The target is an antibiotic biosynthesis monooxygenase from Bacteroidota, or possibly one domain of that protein. The site considered here is a helical surface and a nearby strand, with a mix of hydrophobic, polar and charged side chains.

Target sequence: MKKLTIVAKLKAQKGKESETRKALEALIPITLKEEGCLEYRLHVNTDNEGEFMFYENWTSHDLWQKHMNNTHLQDFVAKMDQFVDGDIDLSTWFEG

The binder is a nanobody, with three variable loops (CDR1, CDR2 and CDR3) on a supporting framework.

Starting sequence: QVQLVESGGGLVQAGGSLRLSCAASGRVFSIMQTGWFRQAPGKERDIVAAISVEDGRTYYADSVKGRFTISRDNAKNTVYLQMNSLKPEDTAVYYCNAIYIDKDGQRLKRSWGQGTQVTVSS

Folding the sequences together gives this model.
């Protein structure tokens, strides 16, 4: 199985940067316990503290898709319109 | 893109009931959630209820718990909102919503319907 790298990018709504960061940080300890999660790290854009990026590594694409359907992720997406601006960009990568 | 069409709105007396429907169509990689939001005049659009497509798990705003029930017919790709014990403060435009991963797998996106008016008279 090839290790899968995910880059997920999103922006907070104006004035919601702290709330967004807290919601994203709350995902970290739960996600790190999921089967197949090798790495799950939150980053903040150097020029825009309201722009966030998750750098993720998973043992397989299937286990990453299971993560996307887990309860804590579903709870986040149900509420994200309250503090996230627009869409979340997802990109998938293999190590070169 | 996911396209959403709502129906079932109308005028009802306080204490009455309505059932909203929303049919989803379009090509996607996966739909993760469908749900309902509402917007009263001069107010922000707020979540009412959501349902996870994979496992049927539900979310409700506190203001509607016990009165509203969200459900989904996977065969028809349709989500419903049963609204009971309606109050004048439930008056709003109700919007169907879907959260999905697009056909190319590159965006977690949100689509909205055009809305259906619910008016609850006292």
């Amino acid at each position: 199985m090839k290790k899968l790298t995910i880059v997920a990018k999103l922006k907070a709504q104006k004035g919601k940067e702290s709330e967004t960061r807290k919601a994203l940080e709350a995902l970290i300890p739960i996600t790190l316990k999921e089967e197949g999660c090798l790495e799950y790290r939150l980053h903040v854009n150097t020029d825009n503290e309201g722009e966030f990026m998750f750098y993720e590594n998973w043992t397989s694409h299937d286990l990453w898709q299971k993560h996307m359907n887990n309860t804590h992720l579903q709870d986040f997406v149900a509420k994200m319109d309250q503090f996230v601006d627009g869409d979340i960009d997802l990109s998938t990568w293999f190590e070169g | 893109q996911v396209q959403l069409v709502e129906s079932g709105g109308g005028l009802v007396q306080a204490g009455g009931s309505l059932r909203l429907s929303c049919a989803a169509s379009g090509r996607v990689f996966s739909i993760m959630q469908t749900g309902w939001f509402r917007q009263a005049p001069g107010k922000e659009r707020d979540i009412v209820a959501a349902i996870s497509v994979e496992d049927g798990r539900t979310y409700y705003a506190d203001s509607v718990k016990g009165r509203f029930t969200i459900s989904r017919d996977n065969a028809k790709n349709t989500v419903y909102l049963q609204m009971n014990s309606l109050k004048p403060e439930d008056t709003a435009v109700y919007y169907c919503n879907a959260i999905y991963i697009d056909k190319d797998g590159q965006r977690l996106k949100r689509s909205w319907g055009q809305g259906t008016q619910v008016t609850v008279s006292s």

Residues are numbered sequentially along each chain, without an antibody numbering scheme. All structures and outcomes here are computed predictions, and real binding may differ. Each mutant is made from, and compared with, the running best. At first that is the starting design, which the model cannot place on the target with confidence.

The first mutant combines Y59→P in CDR2 with I101→V and L108→Q in CDR3, and the model finds it less likely to bind. Neither it nor its parent has a reliable position on the target, so contacts cannot explain the decline. The starting design remains the running best.

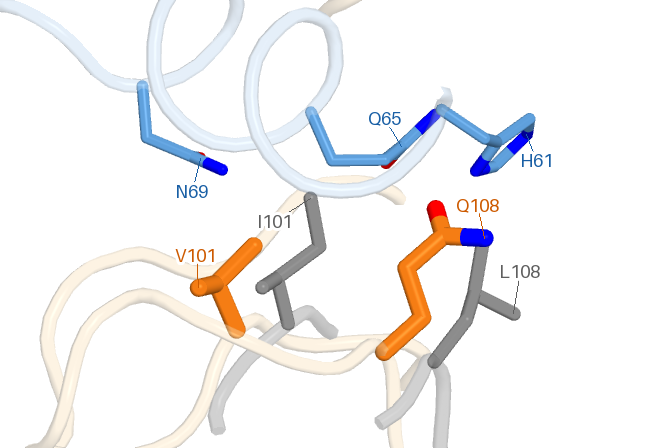
L108→Q and I101→V near target H61, Q65 and N69, with old side chains gray, new ones orange and target residues blue, as in all close-ups. Throughout, dashed lines are the polar contacts of just the one model drawn; the text follows the consensus of the predictions, so the two can differ.

With S52→R in CDR2, the modelled interaction gets weaker. A small hydroxyl side chain gives way to a long, positive one, but the placement is still too uncertain to show why that hurts. The edit is dropped.

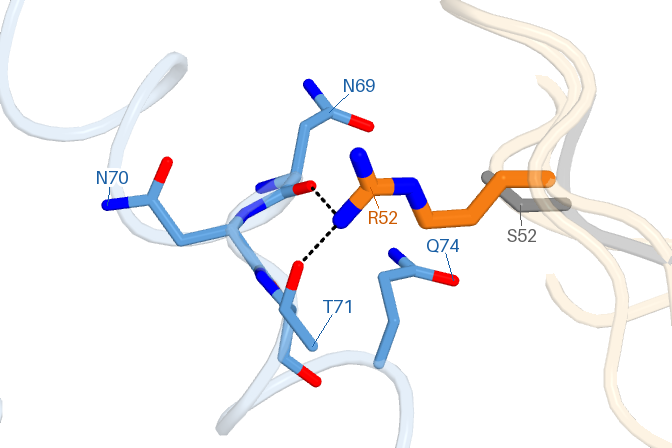
S52→R near target N69, N70, T71 and Q74.

The CDR3 edit R110→T makes binding more likely, by the model. The nanobody now settles into a definite position, with T110 lightly brushing target M80 and D87. Such faint contacts hardly explain the gain, and removing the long arginine may simply let CDR3 approach the target. This mutant becomes the running best.

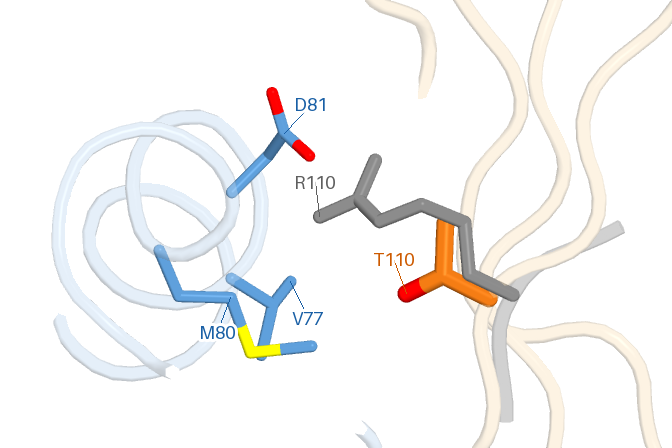
R110→T near target V77, M80 and D81.

Next comes E54→V in CDR2, which weakens the modelled interaction. The glutamate lies against target N69 and hydrogen bonds to it. Valine is shorter and has no polar group to continue that bond, which may be why the model can no longer place the nanobody reliably. E54 stays.

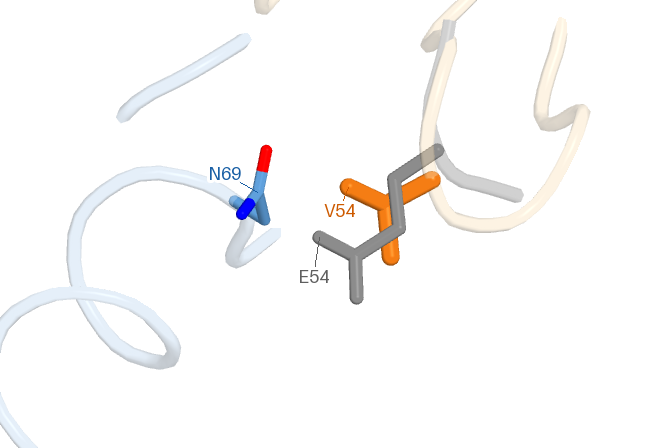
E54→V beside target N69.

Pairing M32→V in CDR1 with G105→T in CDR3 leaves the design far less likely to bind, by the model. In the running best, M32 rests against target M68 and G105 grazes target L90, whereas the mutant has no dependable placement. Valine may lack the reach of methionine, or threonine may restrict a turn that glycine allows. The two effects cannot be separated, and both edits are dropped.

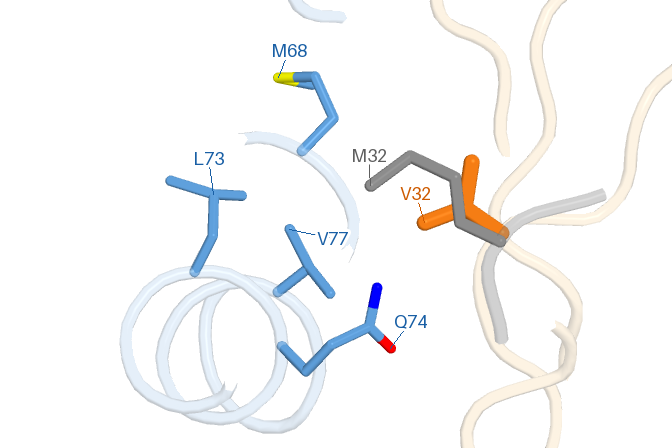
M32→V near target M68, L73, Q74 and V77.

A mutant with F29→T in CDR1, S52→H in CDR2 and L108→G in CDR3 has a much weaker modelled interaction. Beforehand, F29 touches target Q65 and S52 touches target Q74, while L108 lies against target M80 and makes a backbone hydrogen bond with target I88. Afterwards the complex is uncertain. Glycine removes a hydrophobic side chain and loosens the backbone, a plausible cost, but any of the edits could contribute. None is kept.

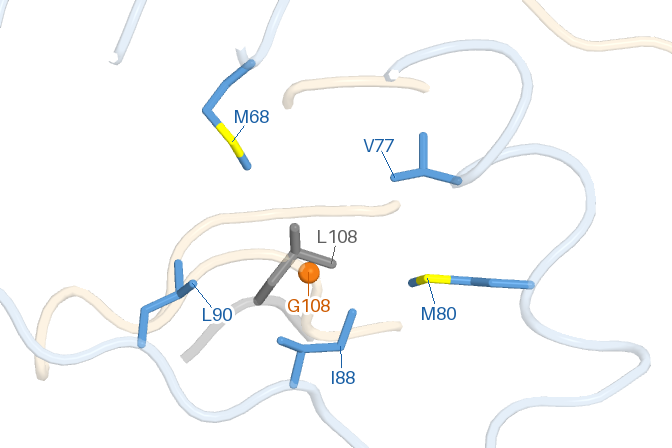
L108→G near target M68, V77, M80, I88 and L90.

After R57→H in CDR2, the modelled interaction gets much stronger. Arginine touches target T71 and hydrogen bonds to it. Histidine still lies against T71, but hydrogen bonds to target D75 instead. Contacts also appear elsewhere: binder Q33 meets target V77, framework E44 forms a salt bridge with target K16, and framework I47 makes a backbone hydrogen bond to target Q82. The compact ring seems to let the whole nanobody sit better against the helical surface. This is the new running best.

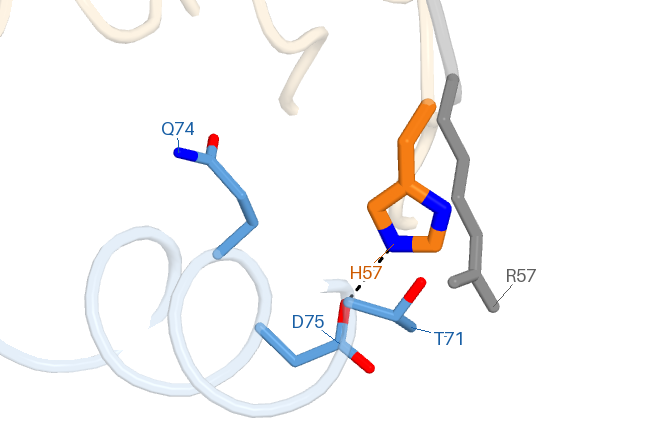
R57→H beside target T71, Q74 and D75.

Two CDR3 edits, G105→S and T110→A, together make binding far less likely in the model. The original residues make only glancing contacts, G105 with target D89 and L90, and T110 with target M80 and D87, yet the mutant cannot be placed confidently. Both mutants that replace G105 fare badly, hinting that the loop needs glycine's flexibility, although each carries a second edit. The running best is unchanged.

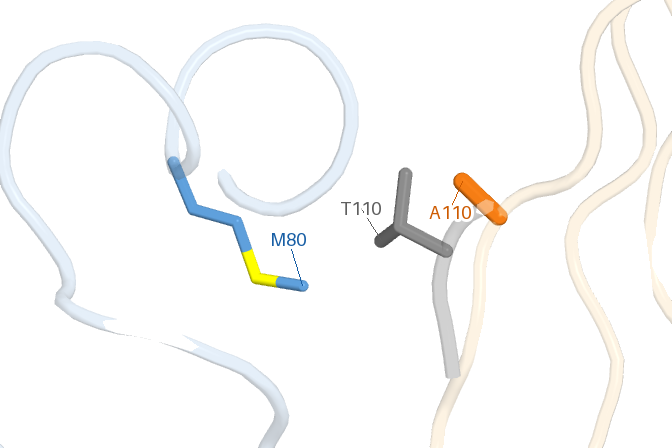
T110→A beside target M80.

The single edit Y59→S in CDR2 sharply weakens the modelled interaction. The tyrosine spreads across target D75, A78 and K79, whereas serine only skims target N69 as the nanobody shifts. Binder L108 gains contact with target L90, but binder Q33 loses its hold on target V77 and the A78 backbone, and binder F37 leaves target D81. The broad aromatic ring apparently keeps the binder in register along the helix, so Y59 is retained.

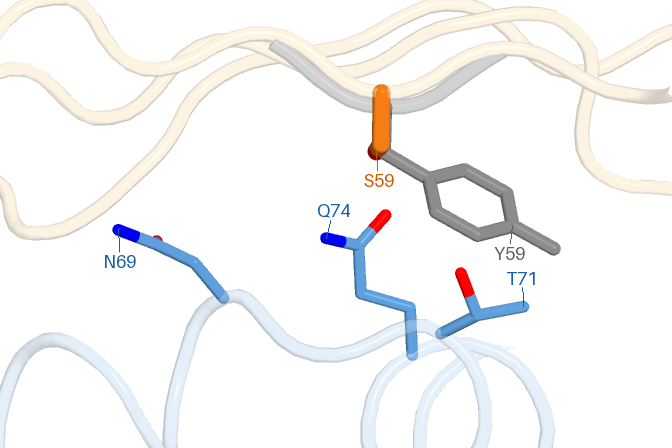
Y59→S with target N69, T71 and Q74, the two binders superimposed.

When S52→I in CDR2 accompanies L108→M in CDR3, the model finds binding much less likely. The parent has S52 against target Q74, and L108 against target M80 and I88, with its backbone bonded to I88. The mutant has no settled position. Methionine is hydrophobic but lacks leucine's branched shape, and isoleucine lacks serine's hydroxyl. Either could matter, and neither is carried forward.

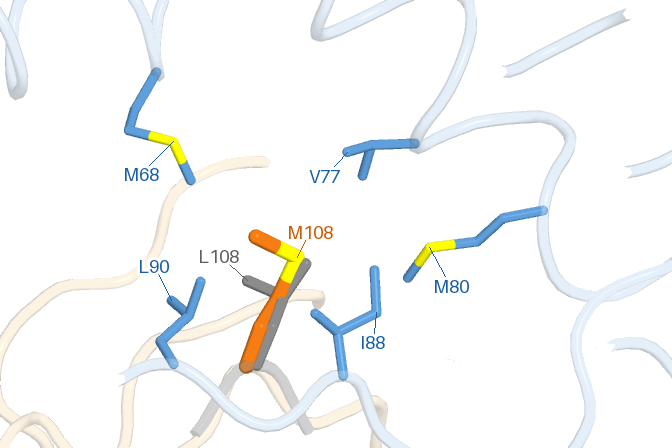
L108→M near target M68, V77, M80, I88 and L90.

With K109→S in CDR3, the modelled interaction is weaker. Lysine lies along target D87 and forms a salt bridge with it, while serine offers only a hydrogen bond. Binder Q33 also loses contact with target V77, and binder I47 with target Q82. A long, positive side chain appears to hold this acidic spot better than a short, neutral one, and K109 stays.

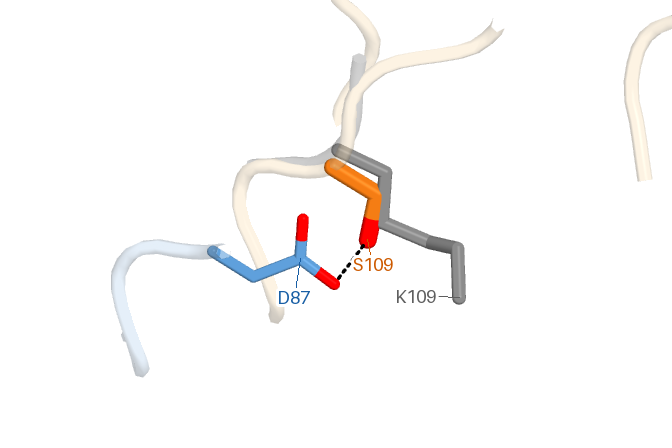
K109→S beside target D87.

The mutant carrying Q33→Y in CDR1 and A50→W in CDR2 is far less likely to bind, by the model. Q33 hydrogen bonds to target Q74 and to the backbone of Q74 and A78, and it nestles against V77 and A78. Binder A50 also sits against A78. With both rings introduced, no reliable complex emerges. Crowding and the loss of glutamine's hydrogen bonds are reasonable suspects, though neither edit is tested alone. Both are discarded.

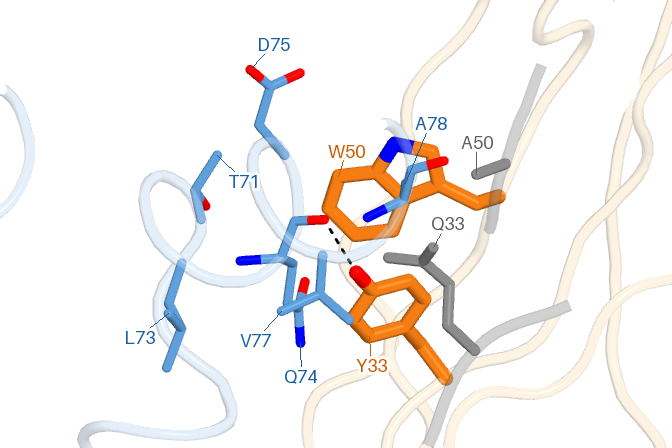
Q33→Y and A50→W near target T71, L73, Q74, D75, V77 and A78.

Combining S52→W in CDR2 with R107→Q in CDR3 leaves the modelled interaction about the same. Tryptophan keeps serine's contact with target Q74, reaches V77 and hydrogen bonds to N69. Glutamine keeps arginine's contact with target D87 and adds a hydrogen bond to D89. Further contacts form, but binder M32 leaves target M68, binder Q33 loses a hydrogen bond to target Q74, and binder R45 loses a salt bridge with target D81. Gains and losses seem to cancel, so the running best stands. Position 52 can evidently hold a large residue, at least in this combination.

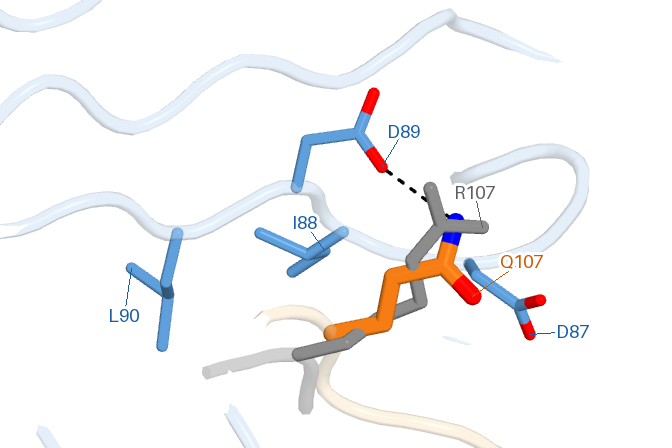
R107→Q beside target D87, I88, D89 and L90.

On its own, L108→Y in CDR3 makes the modelled interaction much weaker. Leucine fits against target M80 and I88 while its backbone pairs with I88, but with tyrosine the model loses confidence in the placement. The larger, rigid ring probably fits this hydrophobic patch poorly and may disturb the backbone pairing too. L108 is kept.

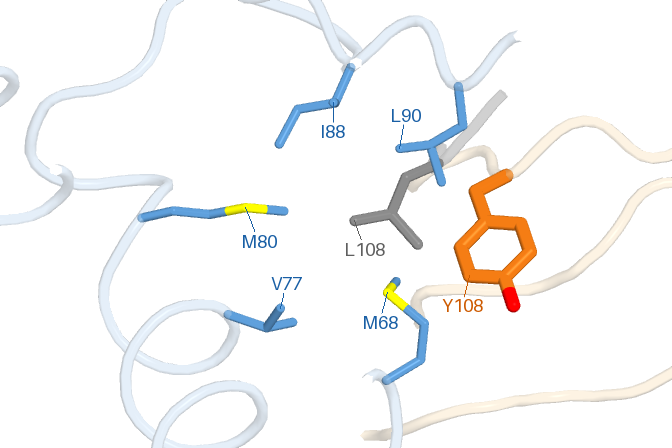
L108→Y near target M68, V77, M80, I88 and L90.

The neighbouring CDR3 edits Q106→S and R107→K make the design more likely to bind, by the model. Serine gives up glutamine's hydrogen bond to target T92 but preserves the backbone hydrogen bond with target L90. Lysine touches target D87, as arginine does, and adds a salt bridge with D89. That charge pairing is a plausible source of the gain, although the edits are only seen together. Both enter the running best.

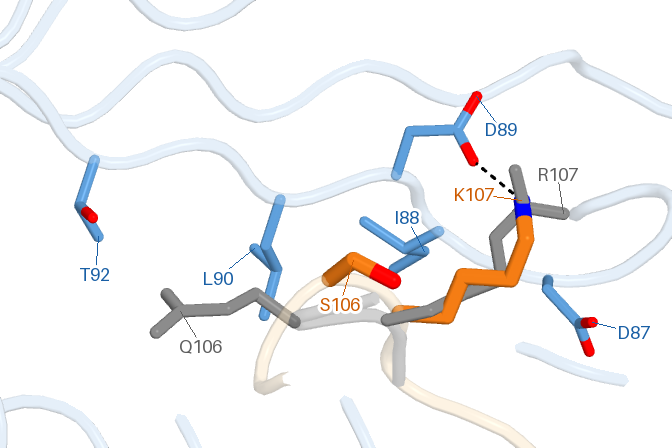
R107→K and Q106→S beside target D87, I88, D89, L90 and T92.

The CDR2 edit G56→S leaves the predicted likelihood of binding essentially unchanged. Neither residue makes a lasting contact with the target. Elsewhere, binder T110 gains a hydrogen bond to target D81 while binder S52 loses one to target Q74, an apparently even exchange. The edit is not adopted.

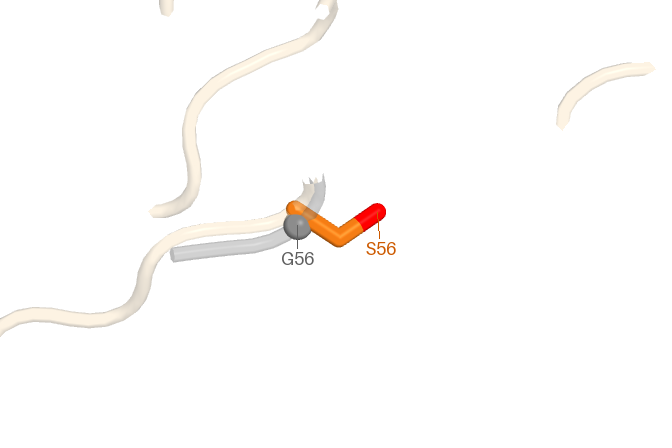
G56→S, with no target residue close enough to be drawn.

With F29→S and T34→Q in CDR1 and I99→V in CDR3, the modelled interaction gets stronger. Positions 29 and 34 have no steady contact with the target before or after, and valine touches target V77 and M80 just as isoleucine does. The visible gain is at binder T110, which now rests against target D81 and hydrogen bonds to it. That contact also appears with G56→S for no net benefit, so the contacts do not fully explain the result. All three edits are kept.

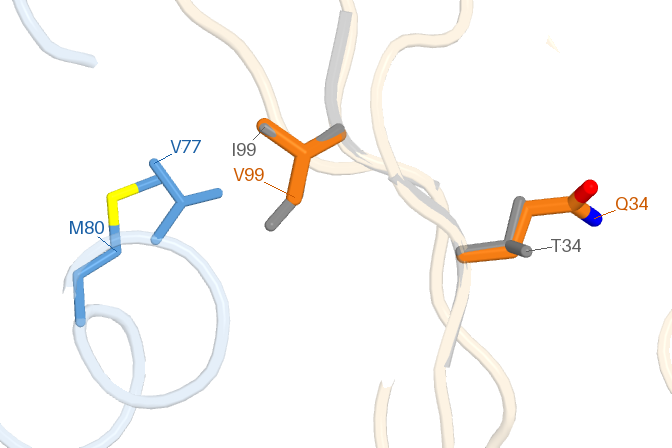
I99→V and T34→Q near target V77 and M80.

This mutant is the best design overall, carrying F29→S, T34→Q, R57→H, I99→V, Q106→S, R107→K and R110→T. The model places it confidently and finds it far more likely to bind than the starting design.

Final sequence: QVQLVESGGGLVQAGGSLRLSCAASGRVSSIMQQGWFRQAPGKERDIVAAISVEDGHTYYADSVKGRFTISRDNAKNTVYLQMNSLKPEDTAVYYCNAVYIDKDGSKLKTSWGQGTQVTVSS

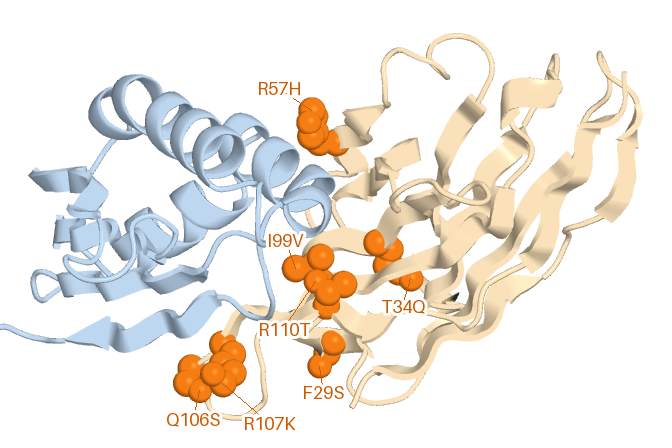
The final complex, with the target pale blue, the binder pale orange and side chains that differ from the start as orange spheres.

The predictions favor a binder that covers the target's helical surface while pairing CDR3 with the nearby strand. Along the helix, they favor histidine at binder position 57 for target T71 and D75, a broad aromatic side chain at 59 across D75, A78 and K79, and a polar glutamate at 54 beside N69. With less direct evidence, they support methionine at 32 against target M68, hydrogen-bonding glutamine at 33 and small alanine at 50 around A78. Framework residues extend the interface, with E44 meeting target K16, I47 meeting Q82, and F37 and W112 meeting D81.

In CDR3, the model favors backbone hydrogen bonds from positions 106 and 108 to target L90 and I88, with aliphatic side chains at 99 and 108 against V77, M80 and I88. Lysines at 107 and 109 complement the acidic target D89 and D87, and a short, polar threonine at 110 suits D81.

The predictions argue against arginine at 52, 57 or 110, valine at 54, serine at 59 or 109, and tyrosine at 108. Replacing G105 or putting large rings at 33 and 50 also looks risky, though those edits appear only in combinations.